# Mutations in a minibinder against a Piscibacillus halophilus glyoxalase superfamily protein

## The starting design

The starting design was a 94-residue minibinder that set two helices and a loop against a mostly helical patch of its target, a glyoxalase/bleomycin resistance protein/dioxygenase superfamily protein from Piscibacillus halophilus.

Target sequence: MSEKFIERIDAVFLPVNDLEKSLQWYQETFNFEIVWRNERMVGLLIVPNVGFHLVEVPDWKPDNRYTPINFAVKNADDVREILINQGVKVSEWRQGQPKRFDFWDLSGNAISLIEL

Starting sequence: GEEEAEEILRELEELRAEGRRVFKELKAKDPSPEVRKKMKKFLIYSMNLEFYLRGEIPAKKFAEAVGGSDRTPRDVLEEVKALVEEAKRLLAAQ

Backbone model:
Amino acid sequence: MSEKFIERIDAVFLPVNDLEKSLQWYQETFNFEIVWRNERMVGLLIVPNVGFHLVEVPDWKPDNRYTPINFAVKNADDVREILINQGVKVSEWRQGQPKRFDFWDLSGNAISLIEL
Amino acid sequence: GEEEAEEILRELEELRAEGRRVFKELKAKDPSPEVRKKMKKFLIYSMNLEFYLRGEIPAKKFAEAVGGSDRTPRDVLEEVKALVEEAKRLLAAQ
């Protein structure tokens, strides 16, 4: 048995201003599946065993000093084009490797998207 | 088999280039939700078809992206072609 007993990060909990609008936005933009919900939260899966949960926090104001969440994709150019077509606010390409840009959701949360 | 996948990839490369140009021009003239929806489908289907044919994603992920396990690569290519042809028709009507 490994002395390491934490199996994984089970989920991220992301505050959003409006749960229903944010749910719709994430489903339309990323096609995340709903796995559970209650009055203030929705559980979404990015892939099996990786939760991305939304928590309604009225008047939520994200700290924009850095992007603590990275979405990994196989082709960042294609995904950036998809996001732009959706009307999603995206940054310029960030310098360095891996290839990377940021995007903002409806609540102003910044998330980085990196190329594997 | 391998020859068919290579043929589809060659067709897809040209189709992706043409489709990006046509949809970009169409959206600039008609930024409607309907055009954006068609462009989204074009981008997602063409990207995942290429990944699948290159062996970069498994069949299950491909099926999820293109809306069903019963779709062959040729079926998806034809749908992408139809999207681009419709975009050309709409653009010509502007």

All structures and binding outcomes came from computation rather than experiment.

On the binder's first helix, Arg16 and Arg20 faced an acidic patch formed by target Asp78 and Glu81, while Lys27 reached target Asn85. The second helix laid Leu43, Ile44 and Met47 against target Ile82, and the following loop met target Lys74. This design was the initial running best. Residues below belong to the binder unless assigned to the target.

## Design 1: Lys16 and His39

This design had lysine in place of Arg16, which formed a salt bridge with target Asp78, and histidine in place of Met39, which rested on target Asn85. Relative to the running best, predicted affinity was lowered. No reliable pose emerged, so contacts could not explain the loss.

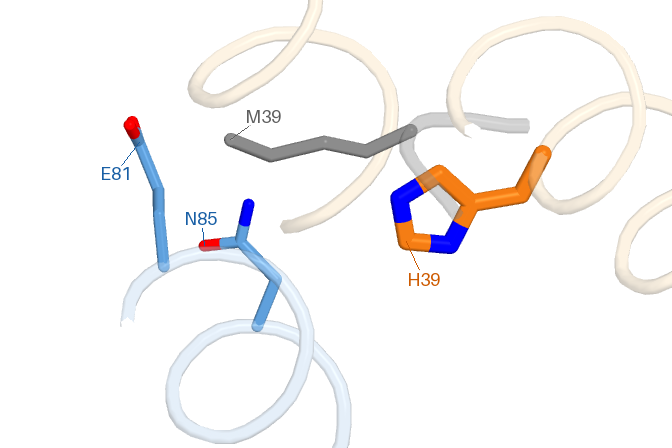
Histidine in place of Met39 near target Glu81 and Asn85, with the old side chain gray, the new one orange and target residues blue. These views use one predicted model apiece and draw its polar contacts as dashes; the text follows the consensus of the predictions, so the two can differ.

## Design 2: Ser39 and Val57

Serine was put in place of Met39 and valine in place of Ile57, residues that had touched target Asn85 and Lys74, respectively. Predicted binding deteriorated. The placement was uncertain, although both shorter side chains may have covered less of the target.

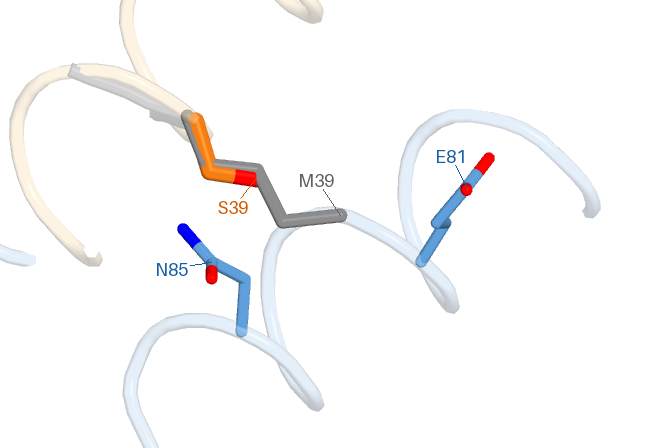
Serine in place of Met39, overlaid on the earlier pose beside target Glu81 and Asn85.

## Design 3: Leu16 and His20

Leucine stood in place of Arg16 and histidine in place of Arg20. Both arginines had paired with target Asp78, and Arg20 also with target Glu81. The variant was predicted to bind far less tightly than the running best. It had no dependable pose, plausibly because two positive charges facing the acidic patch were gone.

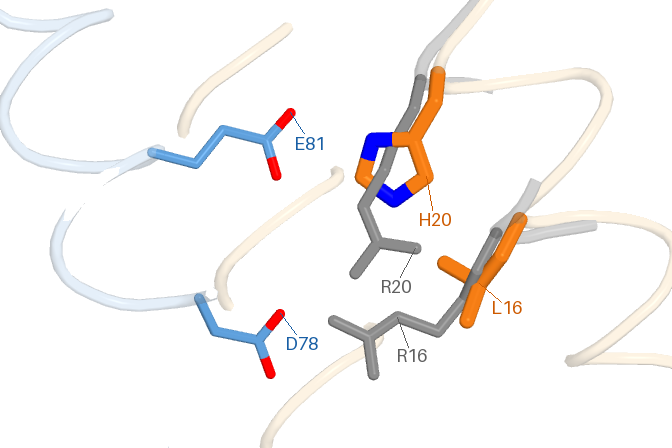
Leucine in place of Arg16 and histidine in place of Arg20, overlaid on the earlier pose beside target Asp78 and Glu81.

## Design 4: Gln47 and Met56

The mutations were glutamine in place of Met47, which lay against target Asp78 and Ile82, and methionine in place of Glu56, whose backbone hydrogen-bonded to target Lys74. The modelled hold was far looser, with no settled geometry. A polar amide may have suited target Ile82 poorly, but neither mutation was isolated.

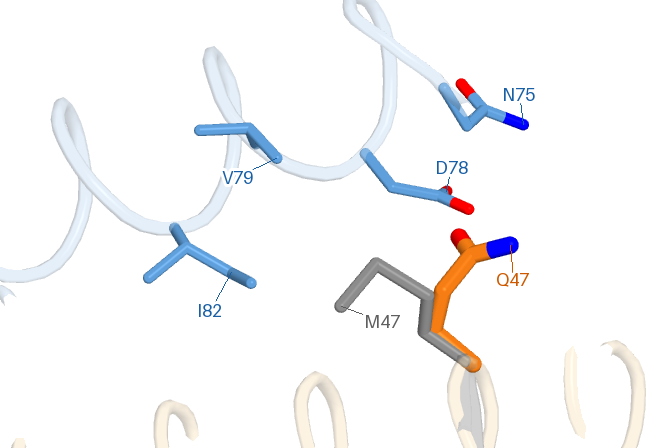
Glutamine in place of Met47, overlaid on the earlier pose beside target Asn75, Asp78, Val79 and Ile82.

## Design 5: Leu51 and Phe57

This design carried leucine in place of Phe51 and phenylalanine in place of Ile57. Both original residues had contacted target Lys74, and Phe51 also target Asn75. Computed affinity fell below that of the running best. The pose was doubtful, leaving altered shape fit as only a possible cause.

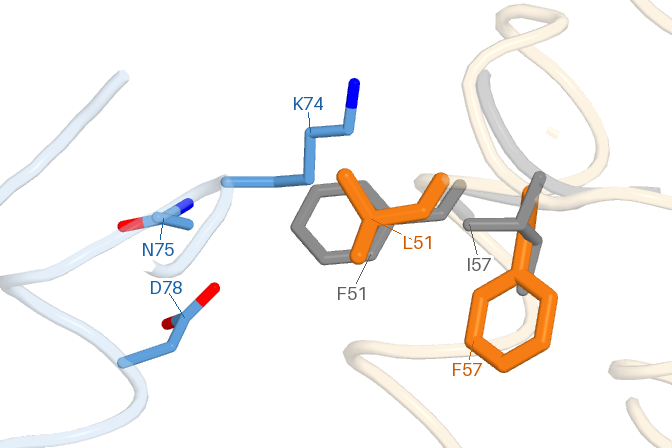
Leucine in place of Phe51 and phenylalanine in place of Ile57, near target Lys74, Asn75 and Asp78.

## Design 6: Lys16 and Tyr39

Lysine in place of Arg16, a partner of target Asp78, was combined with tyrosine in place of Met39, which touched target Asn85. Predicted binding remained comparable, and the pair was not kept.

Lys16 preserved the salt bridge, and Tyr39 covered target Asn85 while hydrogen-bonding to target Glu81. Possibly offsetting this, Arg20 lost its bridge to target Glu81, and Glu50 approached the like-charged target Asp78. Tolerance of Lys16 here cast suspicion on His39 in design 1.

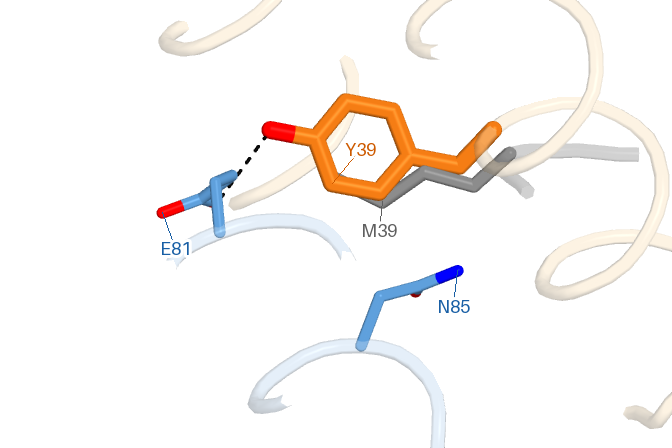
Tyrosine in place of Met39, near target Glu81 and Asn85.

## Design 7: Tyr20 and Lys43

Tyrosine stood in place of Arg20, which bridged target Asp78 and Glu81, and lysine in place of Leu43, which sat against target Glu81 and Ile82. The variant was expected to bind far less tightly and could not be placed reliably. Lost salt bridges, a charge in the nonpolar contact, or both could have been responsible.

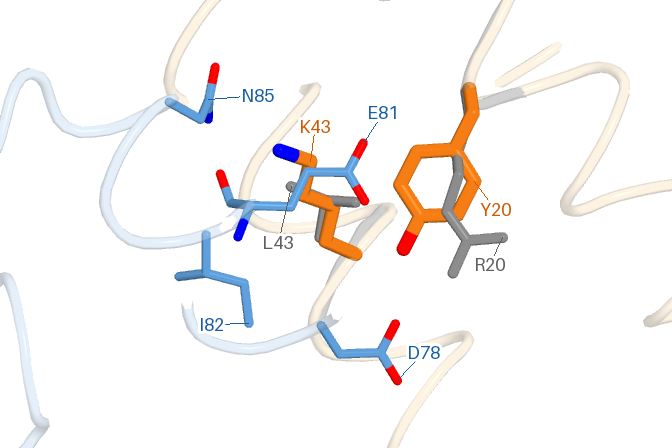
Tyrosine in place of Arg20 and lysine in place of Leu43, overlaid on the earlier pose beside target Asp78, Glu81, Ile82 and Asn85.

## Design 8: Met43 and Ser56

The mutations were methionine in place of Leu43, which contacted target Glu81 and Ile82, and serine in place of Glu56, whose backbone bonded to target Lys74. The predicted hold was much looser, and the pose was unresolved. Position 43 may have needed leucine's branched shape, or the loop may have depended on Glu56.

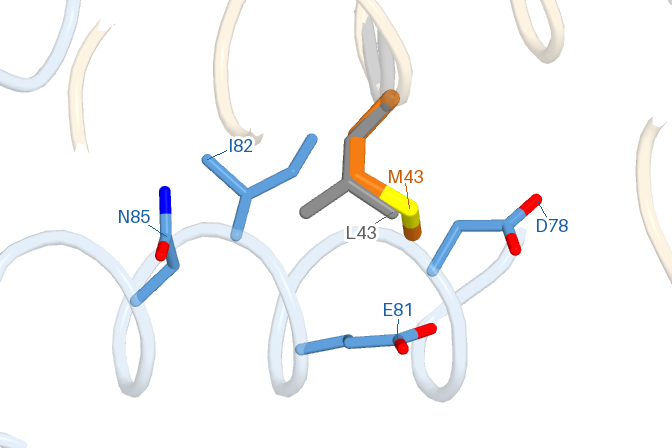
Methionine in place of Leu43, overlaid on the earlier pose beside target Asp78, Glu81, Ile82 and Asn85.

## Design 9: Tyr39

Tyrosine in place of Met39, the neighbor of target Asn85, was tested alone. Predicted affinity was neither raised nor lowered, and the starting design remained the running best. Tyr39 kept that contact and hydrogen-bonded to target Glu81. However, Arg36 lost a bond to the backbone of target Asn85 and Met47 lost contact with target Ile82, perhaps cancelling the gain.

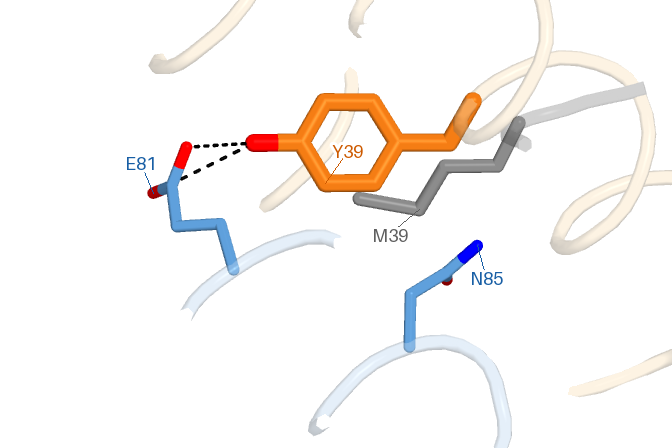
Tyrosine in place of Met39, beside target Glu81 and Asn85.

## Design 10: His20 and Tyr51

Histidine was put in place of Arg20, which paired with target Asp78 and Glu81, and tyrosine in place of Phe51, which leaned on target Lys74 and Asn75. Modelled binding stayed comparable, and neither mutation was retained. His20 only grazed target Glu81, while Tyr51 kept the ring's contacts and hydrogen-bonded to target Asp78. That bond may have compensated for the lost salt bridges.

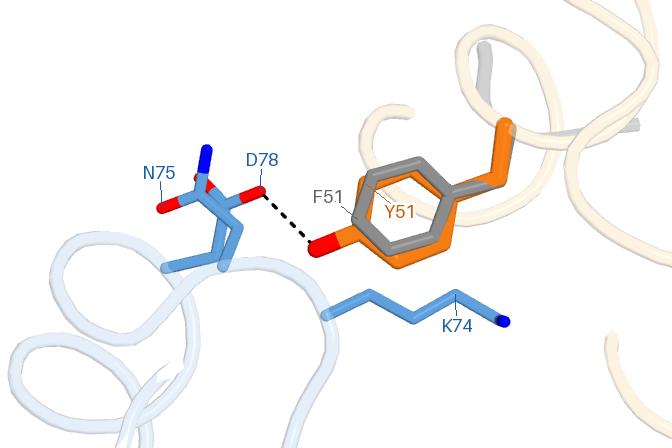
Tyrosine in place of Phe51, near target Lys74, Asn75 and Asp78.

## Design 11: Asn30

Asparagine stood in place of Asp30, a loop residue without lasting target contact. The variant was predicted to bind about as tightly as the running best and was not kept. Asn30 likewise made no persistent contact, which probably explained the indifference.

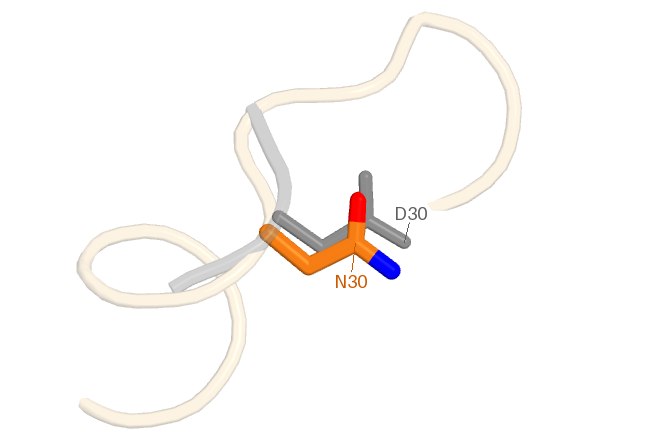
Asparagine in place of Asp30, with no target residue close enough to draw.

## Design 12: Arg40

The mutation was arginine in place of Lys40, which hydrogen-bonded to the backbone of target Glu28 and rested on target Gln86. The computed hold was tighter, and this design became the running best.

Arg40 kept both contacts and added hydrogen bonds to target Gln86 and the backbone of target Thr29. Its broad guanidinium group probably engaged more acceptors at once than lysine's single amine could. Elsewhere, Lys27 gained packing with target Asn85 and a bond to that residue's backbone, while Arg36 lost its bond to the same backbone.

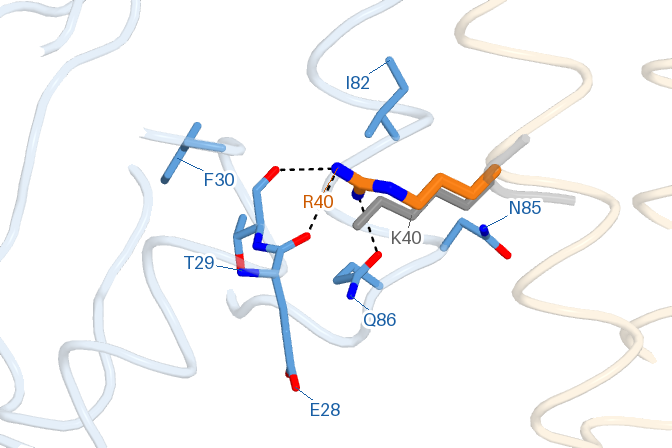
Arginine in place of Lys40, near target Glu28, Thr29 and Gln86.

## Design 13: Lys36 and Arg50

With Arg40 carried forward, this design added lysine in place of Arg36, whose own backbone still bonded to target Asn85, and arginine in place of Glu50, which had no stable target contact. Predicted affinity was greatly lowered. No trustworthy pose resulted, and the earlier contacts did not explain the loss, since lysine could make the same backbone bond.

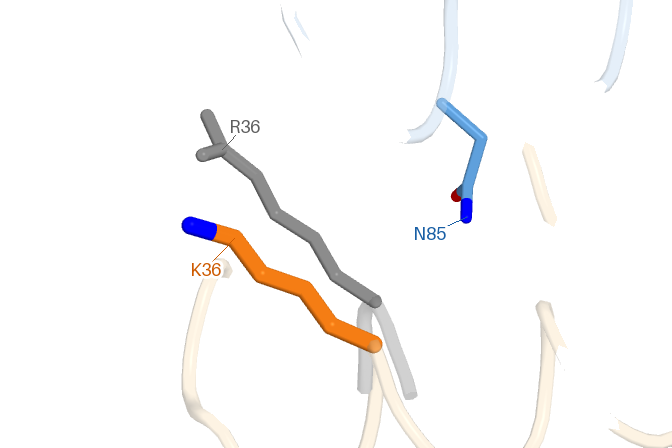
Lysine in place of Arg36, near target Asn85.

## Design 14: Arg50

Arginine in place of Glu50, which did not steadily engage the target, was next tested alone. Predicted binding remained comparable, and the running best was unchanged. Arg50 merely brushed target Asn75. This suggested that the loss in design 13 came from Lys36, alone or in combination with Arg50.

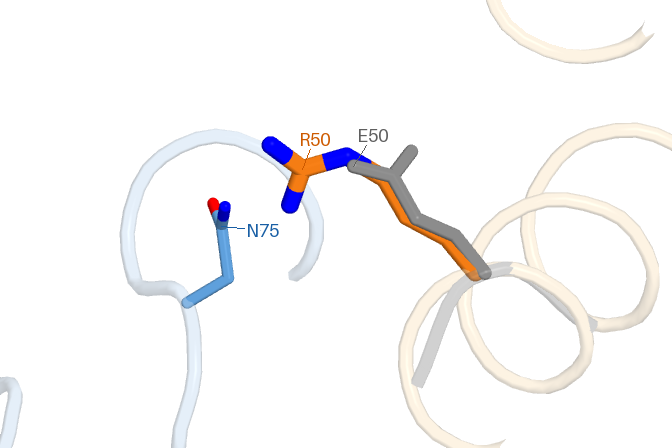
Arginine in place of Glu50, near target Asn75.

## Design 15: Ala27

Alanine stood in place of Lys27, which lay against target Asn85 and hydrogen-bonded to its side chain and backbone. The variant was predicted to bind less tightly than the running best. Ala27 made no lasting contact, and Ile44 slipped off target Ile82. A methyl group offers neither reach nor a hydrogen-bond donor, which likely accounted for the loss.

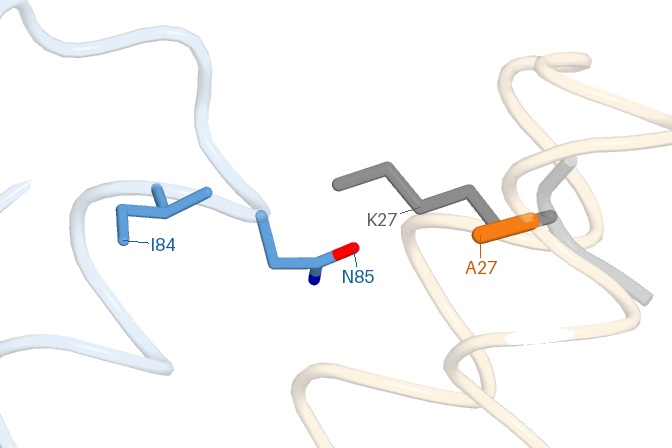
Alanine in place of Lys27, near target Ile84 and Asn85.

## Design 16: Pro43

The mutation was proline in place of Leu43, which pressed against target Glu81 and Ile82. The modelled hold was far looser, and no credible arrangement was found. Proline lacks the backbone hydrogen that a helix requires, so it probably distorted the second helix as well as removing leucine's packing.

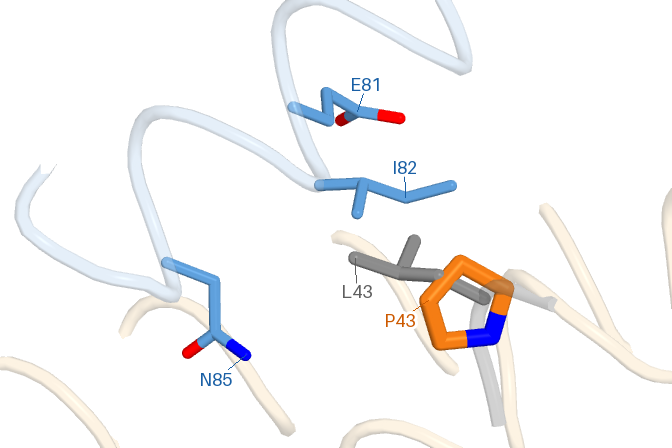
Proline in place of Leu43, overlaid on the earlier pose beside target Glu81, Ile82 and Asn85.

## Design 17: Asp16 and Arg50

This design combined aspartate in place of Arg16, which bridged to target Asp78, with arginine in place of Glu50, which had no regular target partner. Relative to the running best, predicted affinity was raised, and both mutations were carried forward.

Asp16 made no steady contact, and Arg50 took over the salt bridge to target Asp78. Lys24 replaced Arg20 as the partner of target Glu81, while Ile44 lost contact with target Ile82. Because Arg50 alone had been neutral, replacing Arg16 may have freed target Asp78 to pair with it.

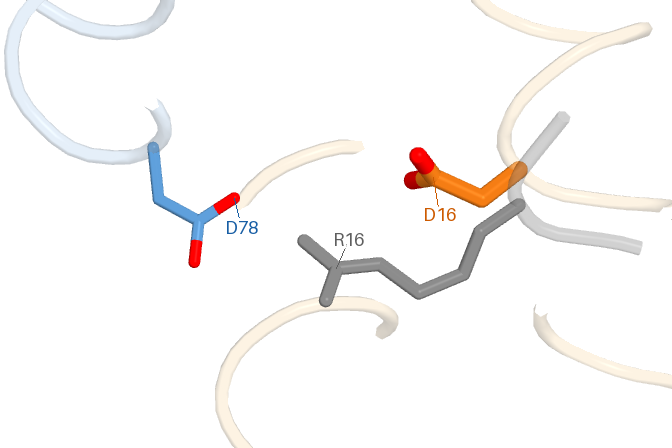
Aspartate in place of Arg16, near target Asp78.

## Design 18: Tyr39 and Glu51

Tyrosine was put in place of Met39, which touched target Asn85, and glutamate in place of Phe51, which covered target Lys74 and Asn75. Computed binding improved, giving a new running best.

Tyr39 lay against target Glu81 and Asn85 and hydrogen-bonded to the former. Glu51 touched and hydrogen-bonded to target Asn75, while Lys27 lost its bond to the backbone of target Asn85. Both new polar contacts may have helped. Tyr39 had been neutral alone, but in a different background, so credit could not be assigned.

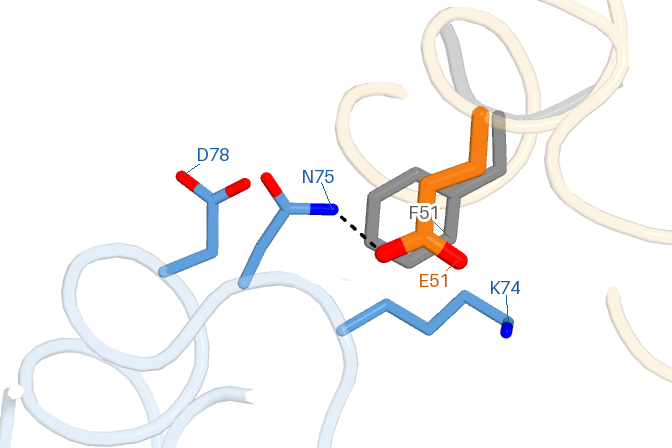
Glutamate in place of Phe51, near target Lys74, Asn75 and Asp78.

## Design 19: Arg47 and Asp56

Arginine stood in place of Met47, which rested on target Asp78 and Ile82, and aspartate in place of Glu56, by then only skimming target Lys74 and Asn75. The variant was predicted to bind far less tightly than the running best.

Arg47 formed a salt bridge with target Asp78 and bonded to the backbone of target Lys74 and Asn75, but left target Ile82. The Asp56 backbone bonded to target Lys74. Glu51 lost target Asn75 and sat near the like-charged target Asp78, and Arg36 lost its packing against target Asn85. These costs apparently outweighed the new bonds, although the mutations were not separated.

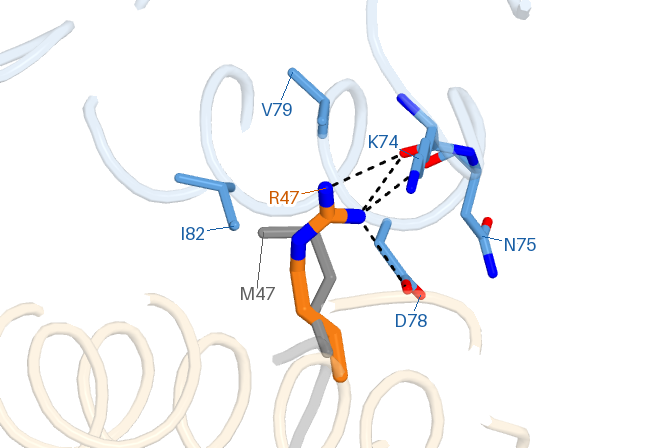
Arginine in place of Met47, near target Lys74, Asn75, Asp78 and Ile82.

## The final design: Asp16, Tyr39, Arg40, Arg50 and Glu51

Design 18 was the overall best. It was predicted to bind far more tightly than the starting design, and its interface was modelled with confidence.

Final sequence: GEEEAEEILRELEELDAEGRRVFKELKAKDPSPEVRKKYRKFLIYSMNLREYLRGEIPAKKFAEAVGGSDRTPRDVLEEVKALVEEAKRLLAAQ

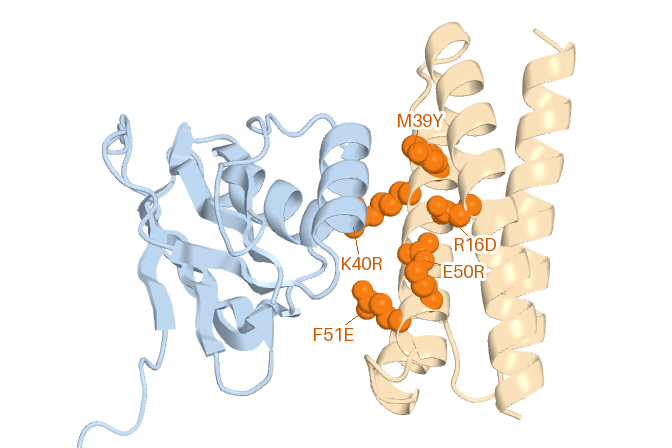
The final complex, with the target pale blue, the binder pale orange and side chains that differ from the start as orange spheres.

## What the predictions favored

The predictions favored a nonpolar center, with Leu43 and Met47 against target Ile82, surrounded by polar contacts. Positive side chains served the acidic patch: Arg20 and Arg50 for target Asp78, and Lys24 for target Glu81. Arg50 was part of a gain only alongside Asp16.

Arginine at position 40, bonding to target Gln86 and the backbone of target Glu28 and Thr29, was the only single mutation that improved predicted binding. Target Asn85 favored a long donor at position 27, and Arg36 appeared worth keeping. Tyr39 and Glu51, hydrogen-bonding to target Glu81 and Asn75, were favored as a pair, with Ile57 remaining against target Lys74.

The predictions argued against proline at position 43, alanine at position 27, and removing both Arg16 and Arg20. Every design that altered Leu43, Met47 or Glu56 had far weaker predicted binding, although most carried paired mutations. Extra hydrogen bonds did not appear to repay the loss of central packing and neighboring contacts.